The target, DNA translocase FtsK from Salinispora (possibly a single domain of it): MNHQPIPQDERHLLSAAAELVVDSQFGSTAMLQRKLCIGFATAAWLMDTLHEMGVVGPAVDGARDVLMRPADLLHLYATLTSR

The starting design, a 70-residue minibinder: SVEEEIKKIEELLEEAKKAGATEKELLVVEENLGDIIKTVKDPKEKERQLKELRARVKIVIRRAKERAAQ

Computed backbone of the complex, before any changes:
């Protein structure tokens, strides 16, 4: 019996979220919802994970500073894809 | 309301310009504002996303003022 395809590749989704945030320099959960077509809970989890990775700062009134610059994305991709 | 949030964001964008926000910073805000207006259909969700954008413009203003004070 074939297994159902799913669930979201956690690493793939995280990589897409990091790219959106860092390229725009805009730590917006709502932007992730619109661009990745995901719900709030998933977008919030992605932002929390990006915070743990040092990509964004803590949430202040729902908004986060972006700590990683576009030049740093190459190193981040290498980390995410090697895992 | 949606209209009230848009007005507040536009006022904050003017404040951000006066505080020294860069053209890129202003463009990103304007693009996100347009995206919310164009693509978010549910009024309650649209208002929620506009409130988040308003908070983000306040961050832009704060950072511009910090740069000016250095």
């Amino acid at each position: 019996m074939n297994h159902q395809p799913i669930p979201q590749d956690e690493r793939h989704l995280l990589s897409a979220a990091a790219e959106l945030v860092v390229d725009s320099q805009f730590g917006s959960t709502a932007m992730l919802q619109r661009k990745l077509c995901i719900g709030f809970a998933t977008a919030a989890w992605l932002m929390d994970t990006l915070h743990e990775m040092g990509v964004v700062g803590p949430a202040v009134d729902g908004a986060r500073d972006v700590l990683m610059r576009p030049a740093d994305l190459l190193h981040l991709y290498a980390t995410l894809t090697s895992r | 309301s949606v209209e009230e949030e848009i007005k507040k964001i536009e006022e904050l964008l003017e404040e951000a310009k006066k505080a020294g926000a860069t053209e890129k910073e202003l463009l990103v805000v304007e693009e996100n504002l347009g995206d919310i207006i164009k693509t978010v259909k549910d009024p309650k969700e649209k208002e929620r996303q506009l409130k988040e954008l308003r908070a983000r413009v306040k961050i832009v203003i704060r950072r511009a003022k910090e740069r000016a004070a250095q």

The binder's second and third helices face a site built from target helices and loops. It includes an aromatic loop residue, Phe26, a helix carrying Thr29, Ala30, Gln33 and the basic pair Arg34 and Lys35, and another loop around Ala63. All structures and binding outcomes here are computed predictions, not measurements.

## Round 1: Val40Asp

The predicted grip of the Val40Asp variant on the target loosens. Val40, in a binder loop, rests against target Arg34. Aspartate could in principle pair with that arginine, but the variant has no reliable placement, so nonpolar contact may matter more here.

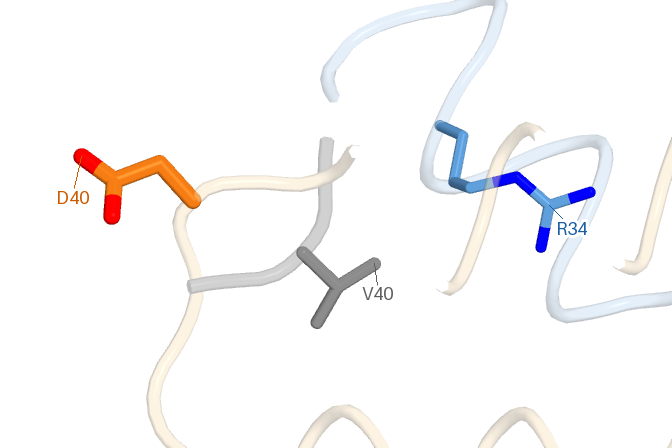
Val40Asp laid onto the earlier design's pose near target Arg34, with the old side chain gray, the new one orange and target residues blue. Each close-up shows one of several predicted models, with close polar atoms joined by dashes; only those that persist from model to model count as bonds in the text.

## Round 2: Glu52Asp

The Glu52Asp variant, set against the starting design, is a weaker predicted binder. From helix 3, binder Glu52 hydrogen-bonds to target Ser28 and the backbone of Thr29 and Ala30. With aspartate the complex becomes uncertain, plausibly because a side chain one carbon shorter cannot reach those partners.

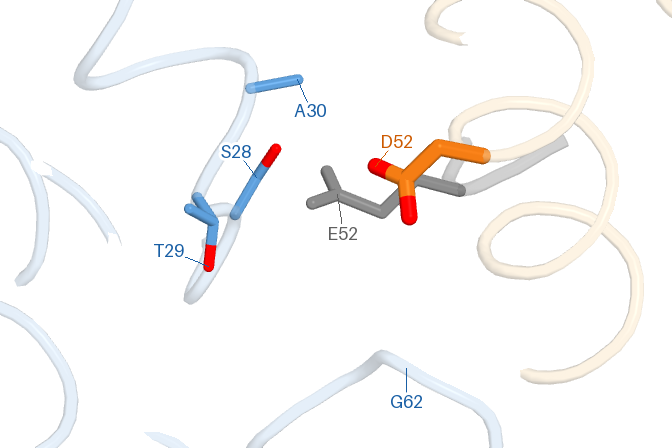
Glu52Asp with target Ser28, Thr29, Ala30 and Gly62.

## Round 3: Leu53Val

Computationally, the binder carrying Leu53Val binds less favorably than the start. Leu53, on binder helix 3, lies against target Phe26, while the variant finds no convincing fit. Valine is shorter and less comfortable in a helix, and either could contribute.

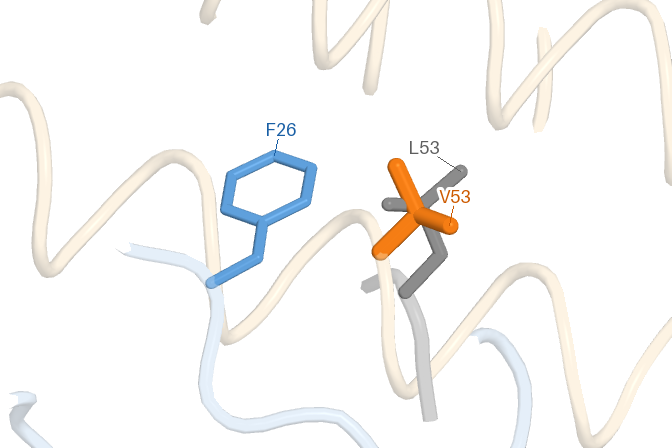
Leu53Val with target Phe26.

## Round 4: Val40Glu

The verdict on Val40Glu is reduced predicted binding. The binder loop's contact with target Arg34 again gives way to an uncertain complex. Since extra length does not rescue an acid here, losing valine's hydrophobic surface seems the likelier problem.

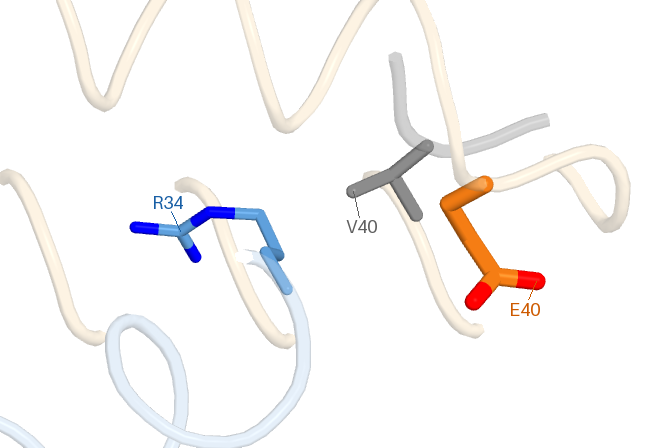
Val40Glu with target Arg34.

## Round 5: Glu45Leu

With Glu45Leu, the modelled grip loosens. Glu45, on binder helix 3, only grazes target Gln33, yet the leucine variant cannot be placed with confidence. The contacts do not explain this result.

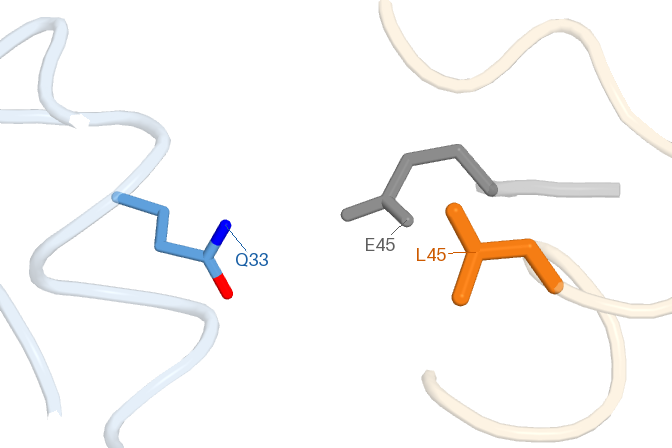
Glu45Leu with target Gln33.

## Round 6: Ile36Asp

Set against the start, Ile36Asp is expected to be a weaker binder. Ile36, on binder helix 2, leans on target Arg34, and aspartate leaves no dependable binding arrangement. Arginine has a hydrocarbon stem as well as a charged tip, and this position may serve the stem.

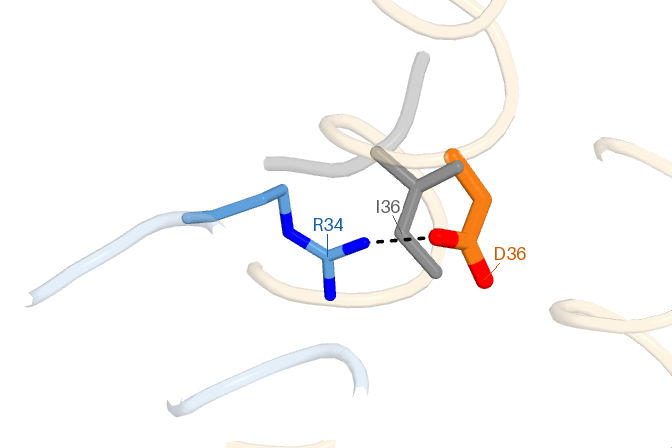
Ile36Asp with target Arg34.

## Round 7: Arg56Lys

In the computation, Arg56Lys binds less favorably than the start. Arg56, on binder helix 3, touches target Phe26, Gly27, Ser28 and Ala63 and hydrogen-bonds to the Gly27 backbone. Lysine gives no well-defined complex, suggesting that positive charge alone cannot replace those contacts.

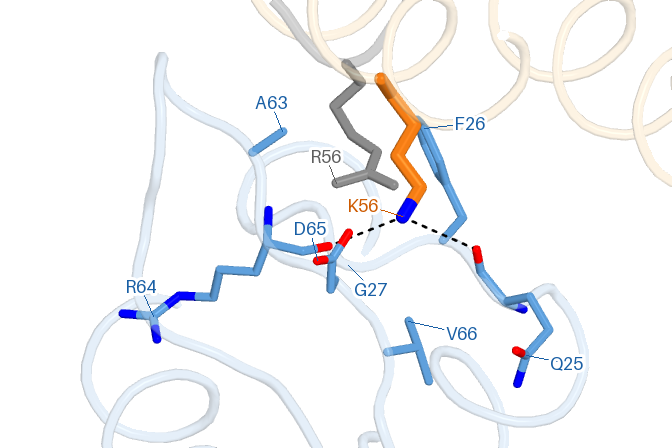
Arg56Lys with target residues including Phe26, Gly27 and Ala63.

## Round 8: Ile36Thr

For Ile36Thr, the predicted verdict is reduced binding. Threonine is branched like isoleucine but smaller and more polar, and the fit against target Arg34 becomes uncertain. Together with Ile36Asp, this points to a need for hydrophobic bulk. The start remains the best design so far.

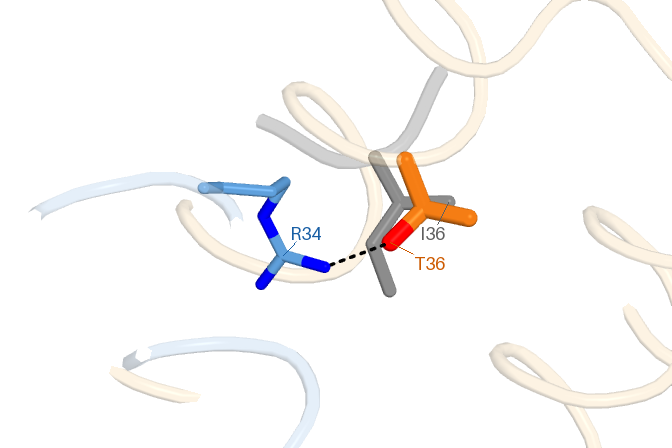
Ile36Thr with target Arg34.

## Round 9: Arg56Tyr

The predicted grip of the Arg56Tyr variant tightens, and the mutation is kept. Tyrosine trades arginine's bond to the target's Gly27 backbone for bonds to the Ser24 and Gln25 backbone, and lies against Gln25 and Phe26. A neutral ring with a hydroxyl plausibly suits this partly polar, partly aromatic patch. Binder Lys24 also gains a salt bridge to target Asp23, while binder Asp35 loses its packing against Arg34 and binder Arg48 its bond to Gln33.

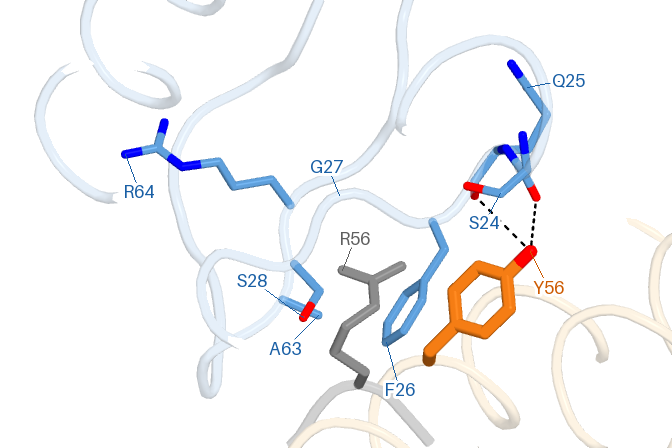
Arg56Tyr with target residues including Ser24, Gln25, Phe26 and Gly27.

## Round 10: Asp35Tyr

The Asp35Tyr variant, set against the best design so far, is a stronger predicted binder and is carried forward. This helix 2 position gives up a salt bridge to target Lys35 and settles against Arg34, which a larger side chain may reach more easily. Binder Arg48 regains target Gln33 and meets Phe40, which could also help, although the Lys24 salt bridge and binder Ile36's contact with Arg34 disappear.

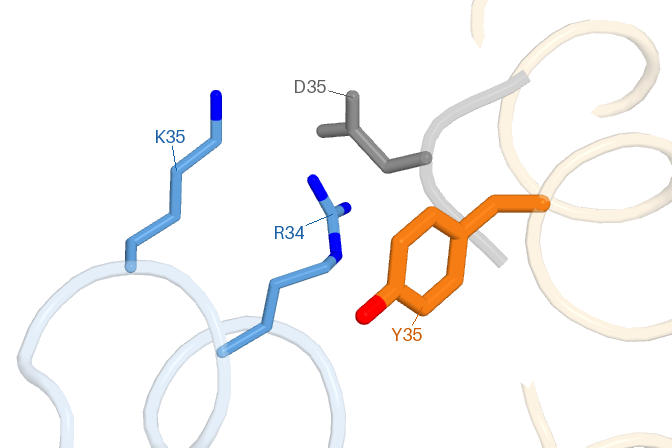
Asp35Tyr with target Arg34 and Lys35.

## Round 11: Arg48Gln

Computationally, Arg48Gln binds less well than the best design so far. Arg48, on binder helix 3, hydrogen-bonds to target Gln33 and rests on Phe40, whereas glutamine makes no lasting contact, probably for lack of reach. Binder Glu52 also loses its bonds to the target backbone, and a restored salt bridge from binder Lys24 to Asp23 apparently cannot compensate.

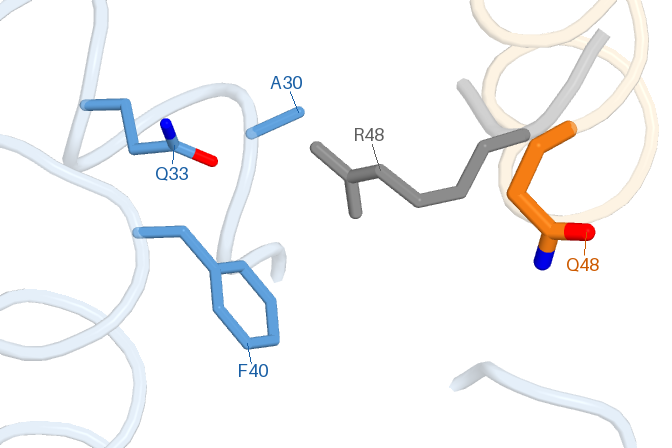
Arg48Gln with target Ala30, Gln33 and Phe40.

## Round 12: Tyr56Asn

The verdict on Tyr56Asn is improved predicted binding, so Asn56 joins Tyr35 in the binder. By this stage Tyr56 contacts only target Phe26. Asparagine keeps that contact, adds Ala63 and hydrogen-bonds to the Gly27 backbone, suggesting that a compact amide fits well between the target's loops. Nearby, binder Glu52 adds contacts with target Thr29.

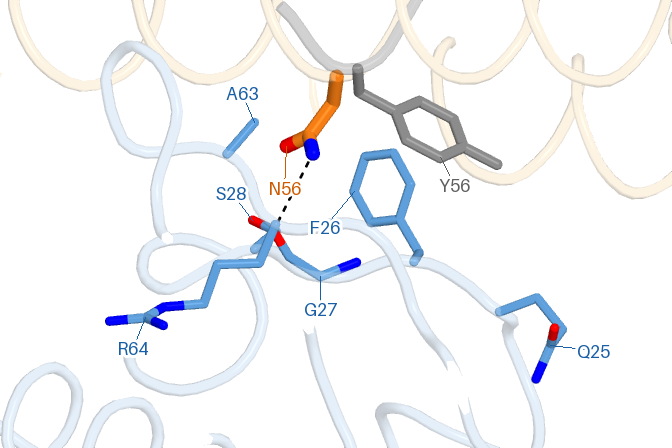
Tyr56Asn with target residues including Phe26, Gly27 and Ala63.

## Round 13: Tyr35Gln

The modelled grip of the Tyr35Gln variant neither tightens nor loosens appreciably, and Tyr35 stays. Glutamine lies against target Arg34 as tyrosine does, so an aromatic ring appears unnecessary. Binder Asn56 loses its bond to target Gly27 without an evident net cost.

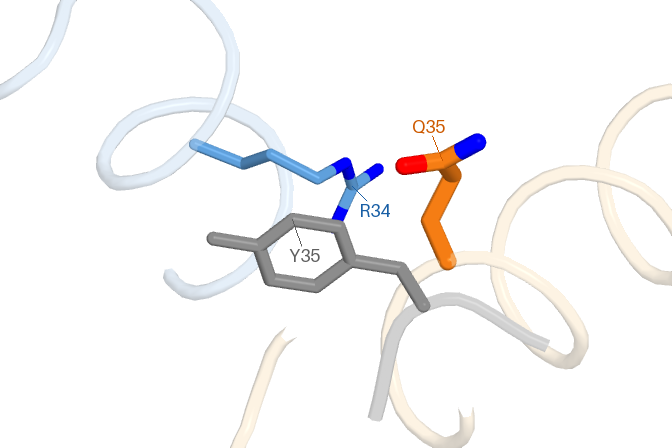
Tyr35Gln with target Arg34.

## Round 14: Arg48Val

Against the best design so far, Arg48Val is predicted to be a far weaker binder. Valine keeps neither of arginine's contacts with target Gln33 and Phe40. Other contacts shift too: binder Glu31 gains a salt bridge to target Arg34, but binder Asn32 leaves Phe26, Gln49 leaves Ala30, and Glu52 loses its bond to Ser28. As with glutamine, the losses suggest that the long arginine steadies the wider interface.

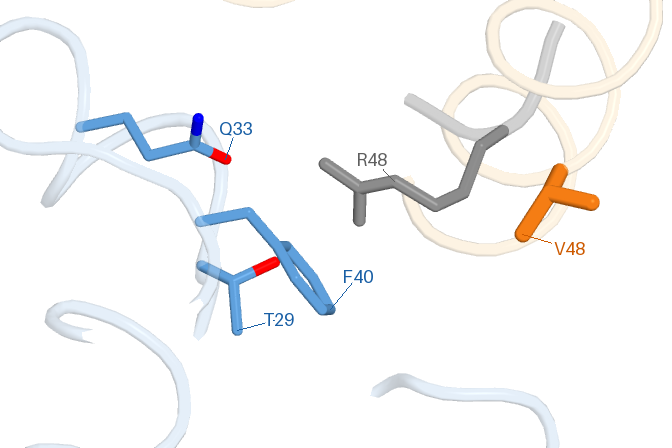
Arg48Val with target Thr29, Gln33 and Phe40.

## Round 15: Tyr35Glu

Computationally, the binder carrying Tyr35Glu binds more favorably than the best design so far and replaces it. Glutamate preserves the packing against target Arg34 and adds salt bridges to Arg34 and Lys35. Similarly sized glutamine only matches tyrosine, so charge probably supplies the gain, given more reach than aspartate offers. Binder Ile36 also returns to Arg34, while Asn56's bond to target Gly27 drops out.

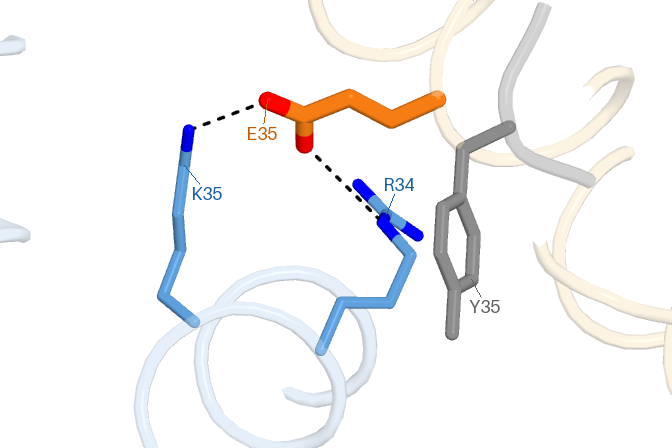
Tyr35Glu with target Arg34 and Lys35.

## Round 16: Glu52Arg

The predicted verdict on Glu52Arg is greatly reduced binding, so Glu52 stays. The glutamate hydrogen-bonds to target Ser28 and the Thr29 and Ala30 backbone and touches Gly62, while arginine yields no credible complex. Backbone NH groups at the start of a helix favor a negatively charged acceptor, so a bulky positive donor is probably a poor match.

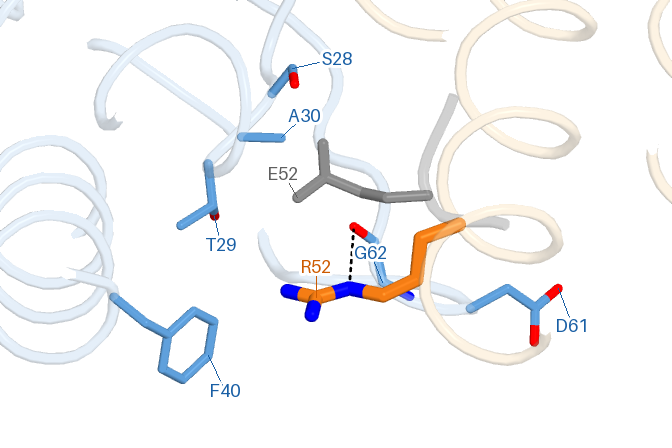
Glu52Arg with target residues including Ser28, Thr29, Ala30 and Gly62.

## What this target wants

The best design overall carries Asp35Glu + Arg56Asn and is predicted to bind far better than the start, with a confidently modelled interface: SVEEEIKKIEELLEEAKKAGATEKELLVVEENLGEIIKTVKDPKEKERQLKELRANVKIVIRRAKERAAQ

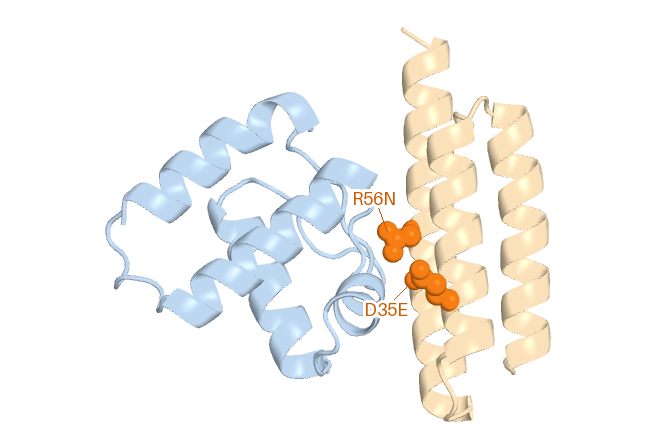
The final complex, with the target pale blue, the binder pale orange and the Asp35Glu + Arg56Asn side chains as orange spheres.

The predictions favor glutamate at binder position 52, facing the start of the target helix, and arginine at 48, reaching target Gln33 and Phe40. At binder position 35 they favor enough length to lie along target Arg34, ideally with a negative charge that also engages Lys35. At 56, neutral hydrogen-bonding side chains fare better than the basic ones tried, with asparagine best. Binder Val28, Val29, Asn32 and Leu53 surround target Phe26, though only Leu53 is tested.

The predictions argue against shortening binder residues 48, 52 or 53, making 52 positive, or putting leucine at 45. They also favor keeping Ile36 and Val40 hydrophobic. Being near target Arg34 is not reason enough for an acid: one helps modelled binding at position 35 but hurts it at 36 and 40.